# Redesigning a minibinder against NusB

NusB is a bacterial transcription antitermination protein, and the version here comes from Parachlamydiaceae. The site is a largely helical surface that mixes hydrophobic and charged side chains, and the binder is a helical miniprotein of 69 residues.

Target sequence: MALSPQKFREMVFQILYSKDVGNPTEDVMLELMMGELAVSKKNVRMANEKVQQVRDKMNEIDKQISSVSTSYDFDRIQTVTKNILRLGVFELFYDDAIPSKVAITEAMRIARKFGTPESATFVNAVLDNLYKSSIGQTVDLKSIENQNALLLQSEEQAKKAALEAIESNKNSTSPEDE

Starting binder: MITAEQIEELLEEAKKDPKAAKEALIALESLFLEDGKPSKDYEKVKEAIKGYSPIEIFFLILKAIEENS

Modelled complex:
């Protein structure tokens, strides 16, 4: 059964992300995706093929993302957001089959699904800036700086919330938890 | 240091709440990565969660996100 383009794109993102987190072998990745995400071996291999196309251009893509503003540090962007941007830039500039509006809209959708609300706003600001710059239009760098600050704050709060929940359960036998 | 029991609890919370699933994903990254590189505690965390590999935890969180979408 054929996957929707949206689901296929999500698989591409998921594989990109997994390579940064743990760099799994292809066999481990196949086993986990087929077992946990209920996708076919063929679909995983097709998605991994596109992942390789993205990674073949990754140095160029990362430079483009970094060039958007001097006020944010690409290395400090969370891996979720970083790989959404990588796929978005690839589709925007290196995949002739994908209209620019689709590349940006889909990157925002994935950011809303796997990240914080601020992730989607930041992803939109970066990709829109890159697109406008590529067609000679003026860009608003201050907006990107503001969205980066909000993104970093949201990610720190998300991390803190998750770790506090774990620590609370460790230190407590709360009736609500038992 | 995070334990296998805490990971199981994190995963159960992720199944109940889409916001918790996303927060868990972000927190998982901070345990294994620092500024895009392996954290100084990477190997200690990996040993503490011997019941799971880091990639298994990641895909279990992704599964929770998919089920809540």
């Amino acid at each position: 059964m054929a996957l929707s383009p949206q689901k296929f794109r999500e698989m591409v993102f998921q594989i990109l992300y997994s390579k940064d987190v743990g760099n799994p072998t292809e066999d481990v990745m196949l086993e986990l995706m087929m077992g946990e995400l209920a996708v076919s071996k063929k679909n995983v291999r097709m998605a991994n093929e596109k992942v390789q196309q993205v990674r073949d251009k990754m140095n160029e893509i990362d430079k483009q993302i970094s060039s958007v503003s001097t006020s944010y540090d690409f290395d400090r962007i969370q891996t979720v957001t970083k790989n959404i941007l990588r796929l978005g830039v690839f589709e925007l500039f290196y995949d002739d089959a994908i209209p620019s509006k689709v590349a940006i809209t889909e990157a925002m959708r994935i950011a809303r699904k796997f990240g914080t609300p601020e992730s989607a706003t930041f992803v939109n600001a970066v990709l829109d800036n890159l697109y406008k710059s590529s067609i000679g239009q003026t860009v608003d760098l201050k907006s990107i700086e503001n969205q980066n600050a909000l993104l970093l704050q949201s990610e720190e709060q998300a991390k803190k919330a998750a770790l506090e929940a774990i620590e609370s359960n460790k230190n407590s036998t709360s009736p609500e938890d038992e | 240091m995070i334990t296998a029991e805490q990971i199981e609890e994190l995963l159960e919370e992720a199944k109940k709440d889409p916001k918790a699933a996303k927060e868990a994903l972000i927190a998982l990254e901070s345990l294994f990565l620092e500024d895009g590189k392996p954290s100084k505690d990477y190997e200690k965390v990996k040993e503490a969660i011997k019941g799971y590999s880091p990639i298994e935890i990641f895909f279990l969180i992704l599964k929770a996100i998919e089920e809540n979408s």

All structures and binding outcomes here are computed predictions, not assay results. Each mutant is built on the best design so far, called the reference, and compared with it.

## Leucine in place of Glu13

The variant with leucine in place of Glu13 is predicted to engage NusB about as strongly as the reference. In helix 1, the glutamate has no stable partner, while leucine rests against the target's Ala165. That small hydrophobic contact brings no clear benefit, so the reference stays.

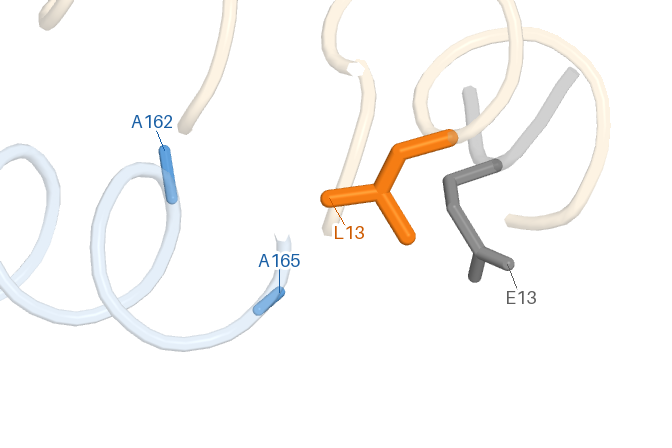
Leucine (orange) in place of Glu13 (gray), with the target's Ala162 and Ala165 in blue. In every panel, a dashed line is a polar contact in that particular model; only those that persist from model to model count as bonds in the text.

## Phenylalanine in place of Ile26, glycine in place of Ile55, isoleucine in place of Phe59

These three mutations modify helices 2 and 4, and predicted affinity falls. Phe26 reaches further across NusB, adding Val80, Thr116 and Glu155. But Gly55 only grazes the target loop around Pro24, where isoleucine sat snugly, and Ile59 misses the target's Met33 and Leu37. Thinner packing along helix 4 may outweigh the gains.

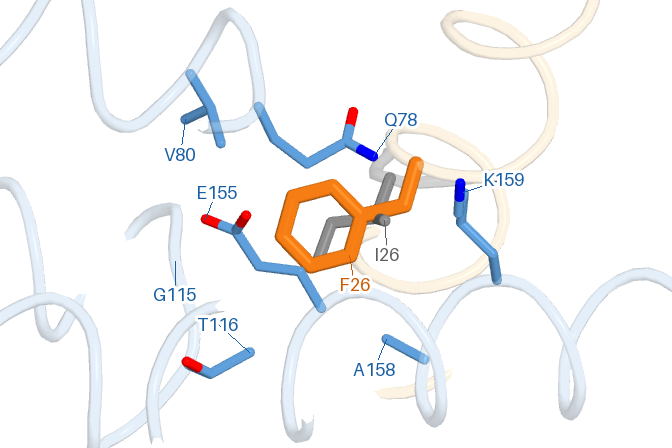
Phenylalanine in place of Ile26, with target residues including Val80, Thr116, Glu155, Ala158 and Lys159.

## Lysine in place of Leu60

Lysine in place of Leu60 sends computed affinity up. The leucine in helix 4 lies against NusB's acidic Glu36, whereas lysine forms a salt bridge with it, a likely reason for the gain. The binder's Glu29 also picks up a hydrogen bond to the target's Tyr17. This mutant becomes the reference.

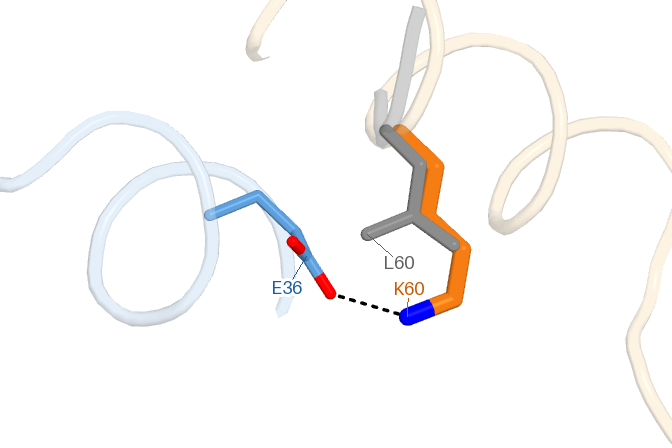
Lysine in place of Leu60, beside the target's Glu36.

## Valine in place of Ile55, leucine in place of Phe58

With this pair in helix 4, the binder is expected to hold NusB more tightly. Val55 keeps the target's Pro24 and Leu32 but trades Ser18 and Val21 for Gly22. Leu58 keeps Tyr17 and Val21 and adds Ser18. Smaller hydrophobic side chains may fit better here, though neither mutation is tested alone. Both carry forward.

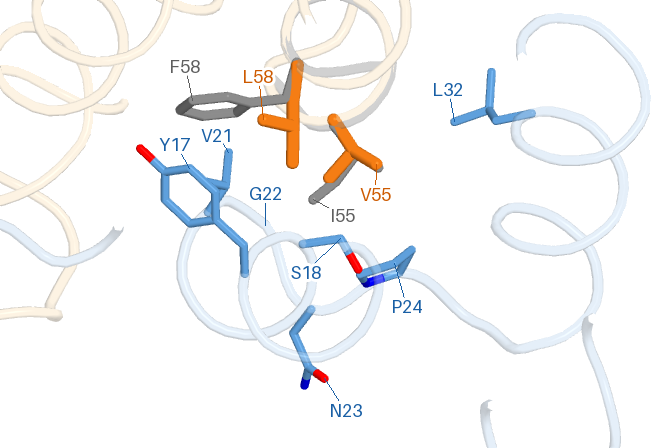
Valine in place of Ile55 and leucine in place of Phe58, with target residues including Tyr17, Ser18, Val21, Pro24 and Leu32.

## Valine in place of Lys22, leucine in place of Glu29, tyrosine in place of Asp35

The modelled affinity conferred by these mutations trails far behind that of the reference. In helix 2, Lys22 hydrogen-bonds to the backbone of NusB's Arg112, and Glu29 to Tyr17, Thr79 and the backbone of Thr79 and Val80. Hydrocarbon side chains cannot do this: Val22 loses steady contact and Leu29 meets the target's Val21 instead. Loop residue Tyr35 settles against NusB's Asp75, but the lost hydrogen bonds probably matter more.

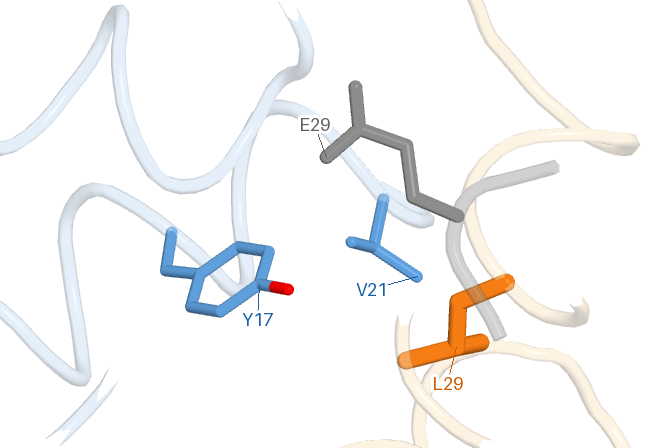
Leucine in place of Glu29 near the target's Tyr17 and Val21, with the old binder overlaid on the new pose.

## Leucine in place of Glu13, glutamate in place of Asp41, leucine in place of Lys46

This triple variant is predicted to engage NusB more strongly than the reference, and replaces it. Glu13, which by now touches the target's Ala165 and hydrogen-bonds to Asn169, gives way to a leucine spanning Ala162 and Ala165. Positions 41, in a loop, and 46, in helix 3, have no lasting target contact before or after. Since Leu13 alone was neutral in the starting design, the contacts do not settle where the gain comes from.

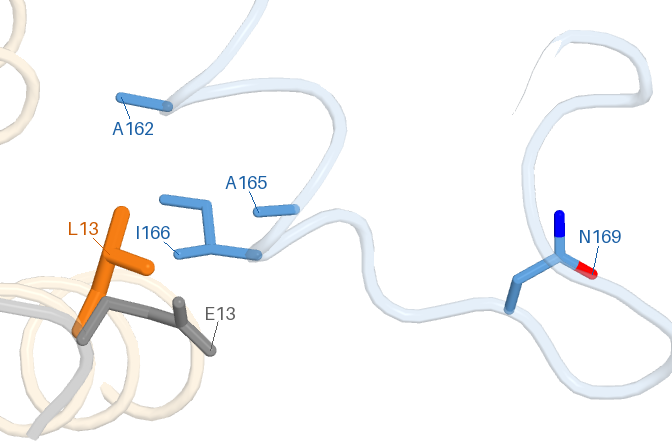
Leucine in place of Glu13, with the target's Ala162, Ala165, Ile166 and Asn169.

## Phenylalanine in place of Leu10, methionine in place of Glu23, glutamine in place of Asp35

These mutations alter helix 1, helix 2 and a loop, and predicted affinity falls sharply. Phe10 adds contact with NusB's Ala162, Met23 adds Ala161 and Ala162, and Gln35 has no steady partner. Meanwhile the binder's Ile26 leaves Lys159, Ala27 leaves Leu163, and Glu29 loses its bond to the Val80 backbone. The added bulk may unseat helix 2.

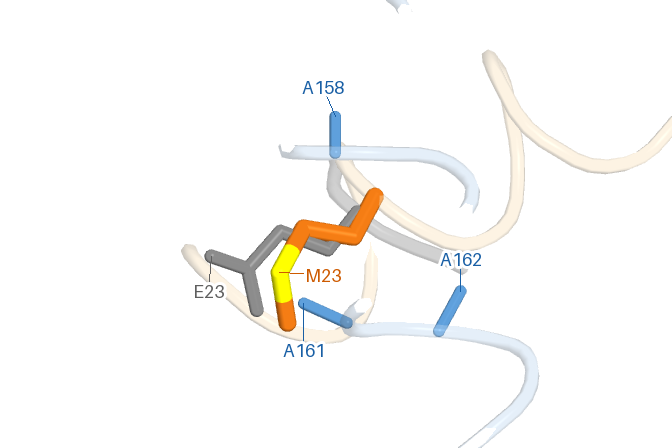
Methionine in place of Glu23, with the target's Ala158, Ala161 and Ala162.

## Isoleucine in place of Leu10, tryptophan in place of Ile65, histidine in place of Glu66

This combination sends computed affinity far down, and the binder cannot be placed reliably. In the reference, Leu10 touches NusB's Ile166, Ile65 lies against Lys113 and Phe114, and Glu66 forms salt bridges with Lys7 and Lys113. Extra bulk and lost charge at the end of helix 4 are plausible causes, with no trustworthy structure to confirm them.

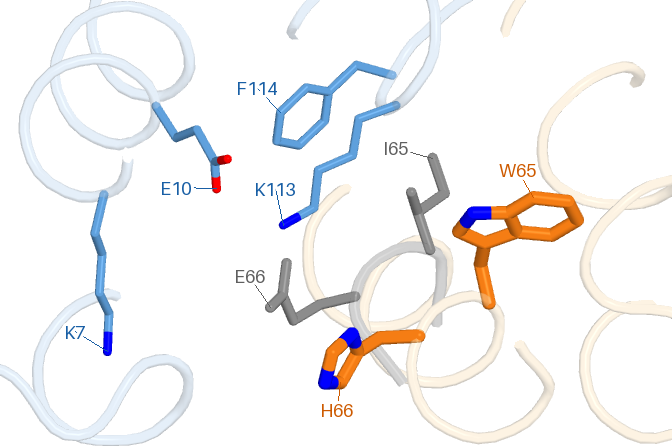
Tryptophan in place of Ile65 and histidine in place of Glu66, with the target's Lys7, Glu10, Lys113 and Phe114.

## Alanine in place of Lys22, asparagine in place of Asp35

With these two mutations, the binder is expected to hold NusB far less tightly, and no dependable bound arrangement emerges. Alanine cannot reproduce Lys22's bond to the target's Arg112 backbone, while Asp35 only brushes NusB in the reference. That points to the lysine, although both mutants that remove it also change Asp35.

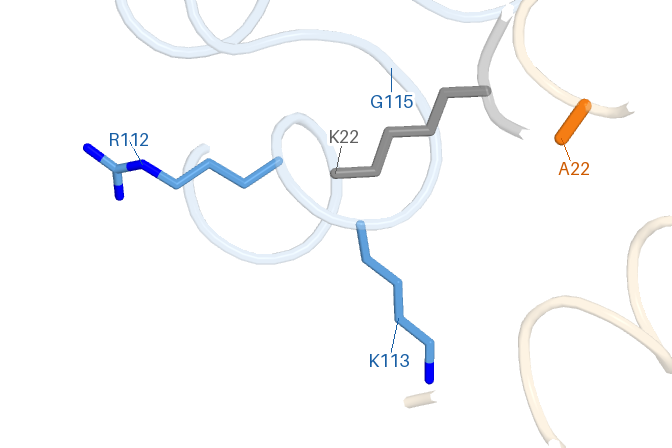
Alanine in place of Lys22, with the target's Arg112, Lys113 and Gly115.

## Histidine in place of Lys63, glutamate in place of Ile65

The modelled affinity conferred by this helix 4 pair falls far short of the reference's. His63 gives up the salt bridge to NusB's Glu36 for contacts with Gln14 and Phe114, and Glu65 abandons isoleucine's place against Lys113 and Phe114. The whole binder shifts, costing Leu13 its packing and Lys22 its hydrogen bond, which suggests that this stretch helps position the rest.

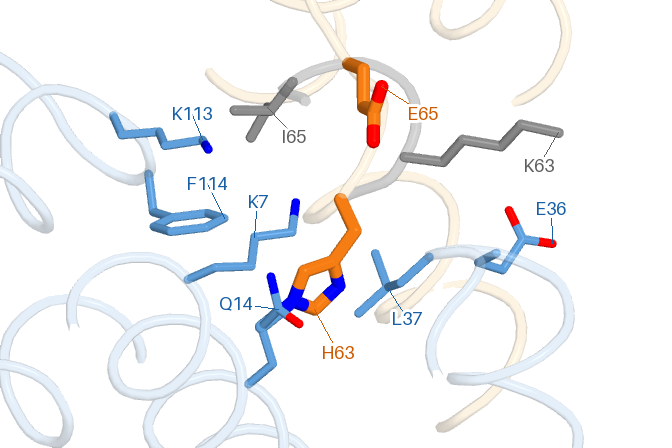
Histidine in place of Lys63 and glutamate in place of Ile65, with target residues including Gln14, Glu36, Lys113 and Phe114.

## Valine in place of Glu56

The variant with valine in place of Glu56 is predicted to engage NusB less strongly than the reference. Both side chains reach from helix 4 to the target's Leu32, so local contacts do not explain the drop. Further away, the binder's Ala27 leaves Leu163, and Glu29 loses its bonds to Tyr17 and the Val80 backbone.

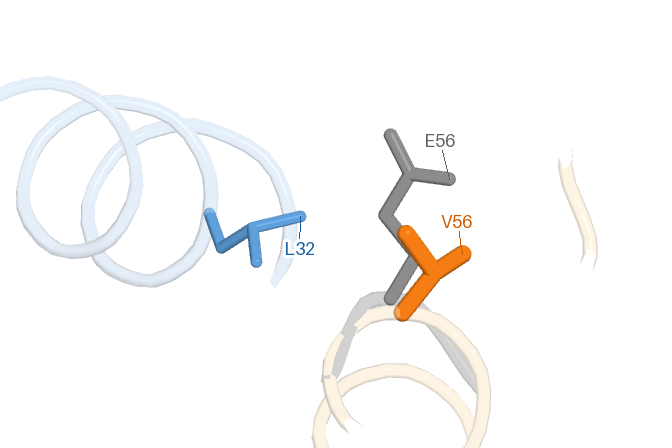
Valine in place of Glu56, beside the target's Leu32.

## Methionine in place of Ala24, asparagine in place of Glu29, histidine in place of Lys63

These mutations change helices 2 and 4, and predicted affinity drops steeply. Met24, like alanine, only skims NusB's Ala162. The shorter, neutral Asn29 bonds to the target's Thr79 but lacks glutamate's bonds to Tyr17 and the backbone. His63 exchanges the Glu36 salt bridge for a backbone hydrogen bond. Either lost charge could contribute.

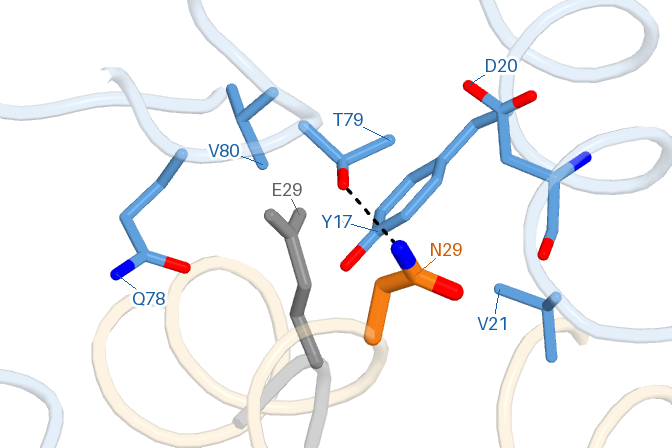
Asparagine in place of Glu29, with the target's Tyr17, Asp20, Val21, Gln78, Thr79 and Val80.

## Tryptophan in place of Glu23, glutamine in place of Glu66

For this pair, computed affinity is down by a wide margin. Trp23 spreads from NusB's Ala158 onto Ala161 and Ala162, as methionine did, while the binder's Ala27 and Ser30 lose their contacts. Neutral Gln66 forfeits the salt bridges to the target's Lys7 and Lys113. Crowding, lost charge or both may be responsible.

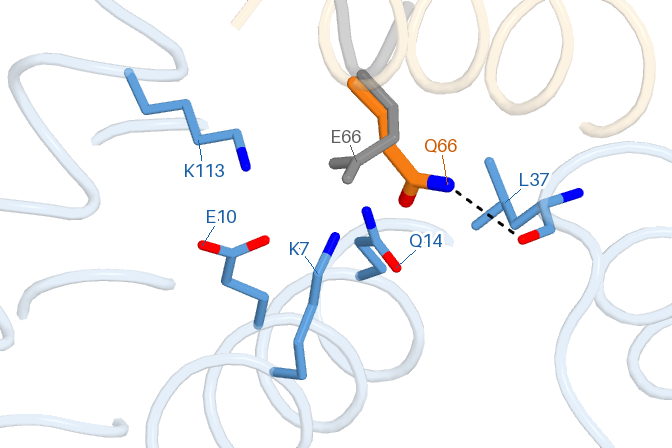
Glutamine in place of Glu66, with the target's Lys7, Glu10, Gln14, Leu37 and Lys113.

## Alanine in place of Leu13

With alanine in place of Leu13, the binder is expected to hold NusB less tightly. The short side chain no longer reaches the target's Ala162 and Ala165, and the binder's Glu29 loses hydrogen bonds too. Leucine appears to help seat helix 1 in this background, even though it was no better than glutamate at the start.

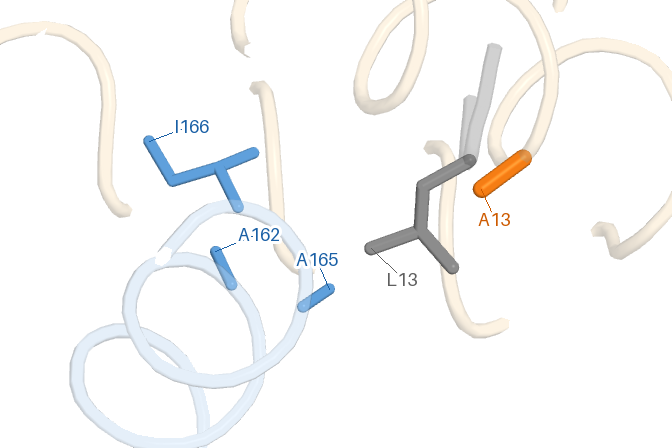
Alanine in place of Leu13, with the target's Ala162, Ala165 and Ile166.

## Glutamine in place of Ile26, isoleucine in place of Leu62, proline in place of Lys63

The modelled affinity conferred by these mutations lags far behind the reference's, and the binder's position becomes uncertain. In the reference, Ile26 lies against NusB's Glu155, Ala158 and Lys159, and Leu62 against Gln14 and Phe114. Glutamine makes the first spot polar, while proline cannot pair with Glu36 and may distort helix 4. Their separate effects are unknown.

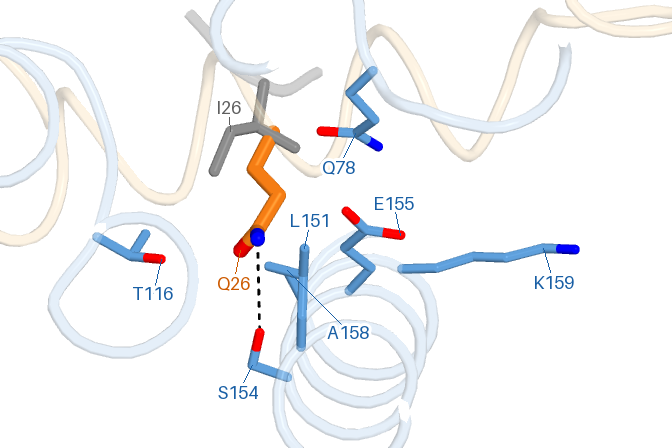
Glutamine in place of Ile26, with target residues including Gln78, Thr116, Glu155, Ala158 and Lys159.

## The final design

The best design is the reference that emerged from the sixth mutant: MITAEQIEELLELAKKDPKAAKEALIALESLFLEDGKPSKEYEKVLEAIKGYSPVEILFKILKAIEENS

It carries Leu13, Glu41, Leu46, Val55, Leu58 and Lys60. It is predicted to bind far better than the start, with a confidently modelled interface.

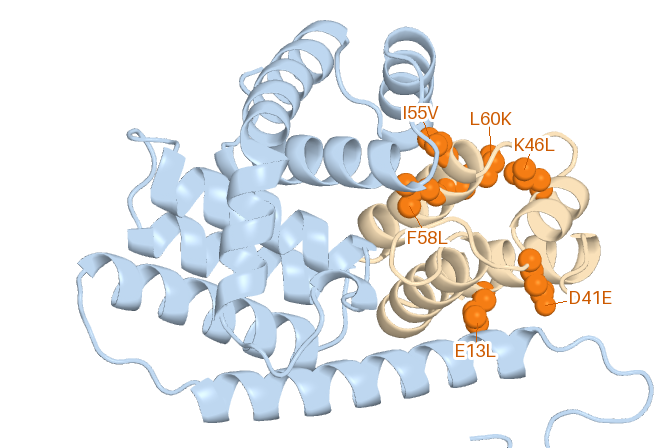
The final complex, with NusB in pale blue, the binder in pale orange and side chains that differ from the start as orange spheres.

## What NusB wants from a binder

Along helix 4, the predictions favor hydrophobic packing bordered by matched charges. The binder's Val55, Leu58 and Phe59 cover the surface around NusB's Tyr17, Pro24 and Leu32, while Leu62 and Ile65 meet Phe114. Lysines at 60 and 63 pair with the target's Glu36, and Glu66 pairs with Lys7 and Lys113. Lys60 is the only gain traced to a single mutation.

On the other helices, they favor leucine at 13 and isoleucine at 26 against NusB's C-terminal helix, with Lys22 and Glu29 hydrogen-bonding to the target's backbone.

The predictions disfavor alanine at 13 and valine at 56. With less certainty, because the mutations came in groups, they also argue against bulk at 23, glycine at 55, proline in helix 4, tryptophan or glutamate at 65, and removing the charges at 22, 29, 63 or 66.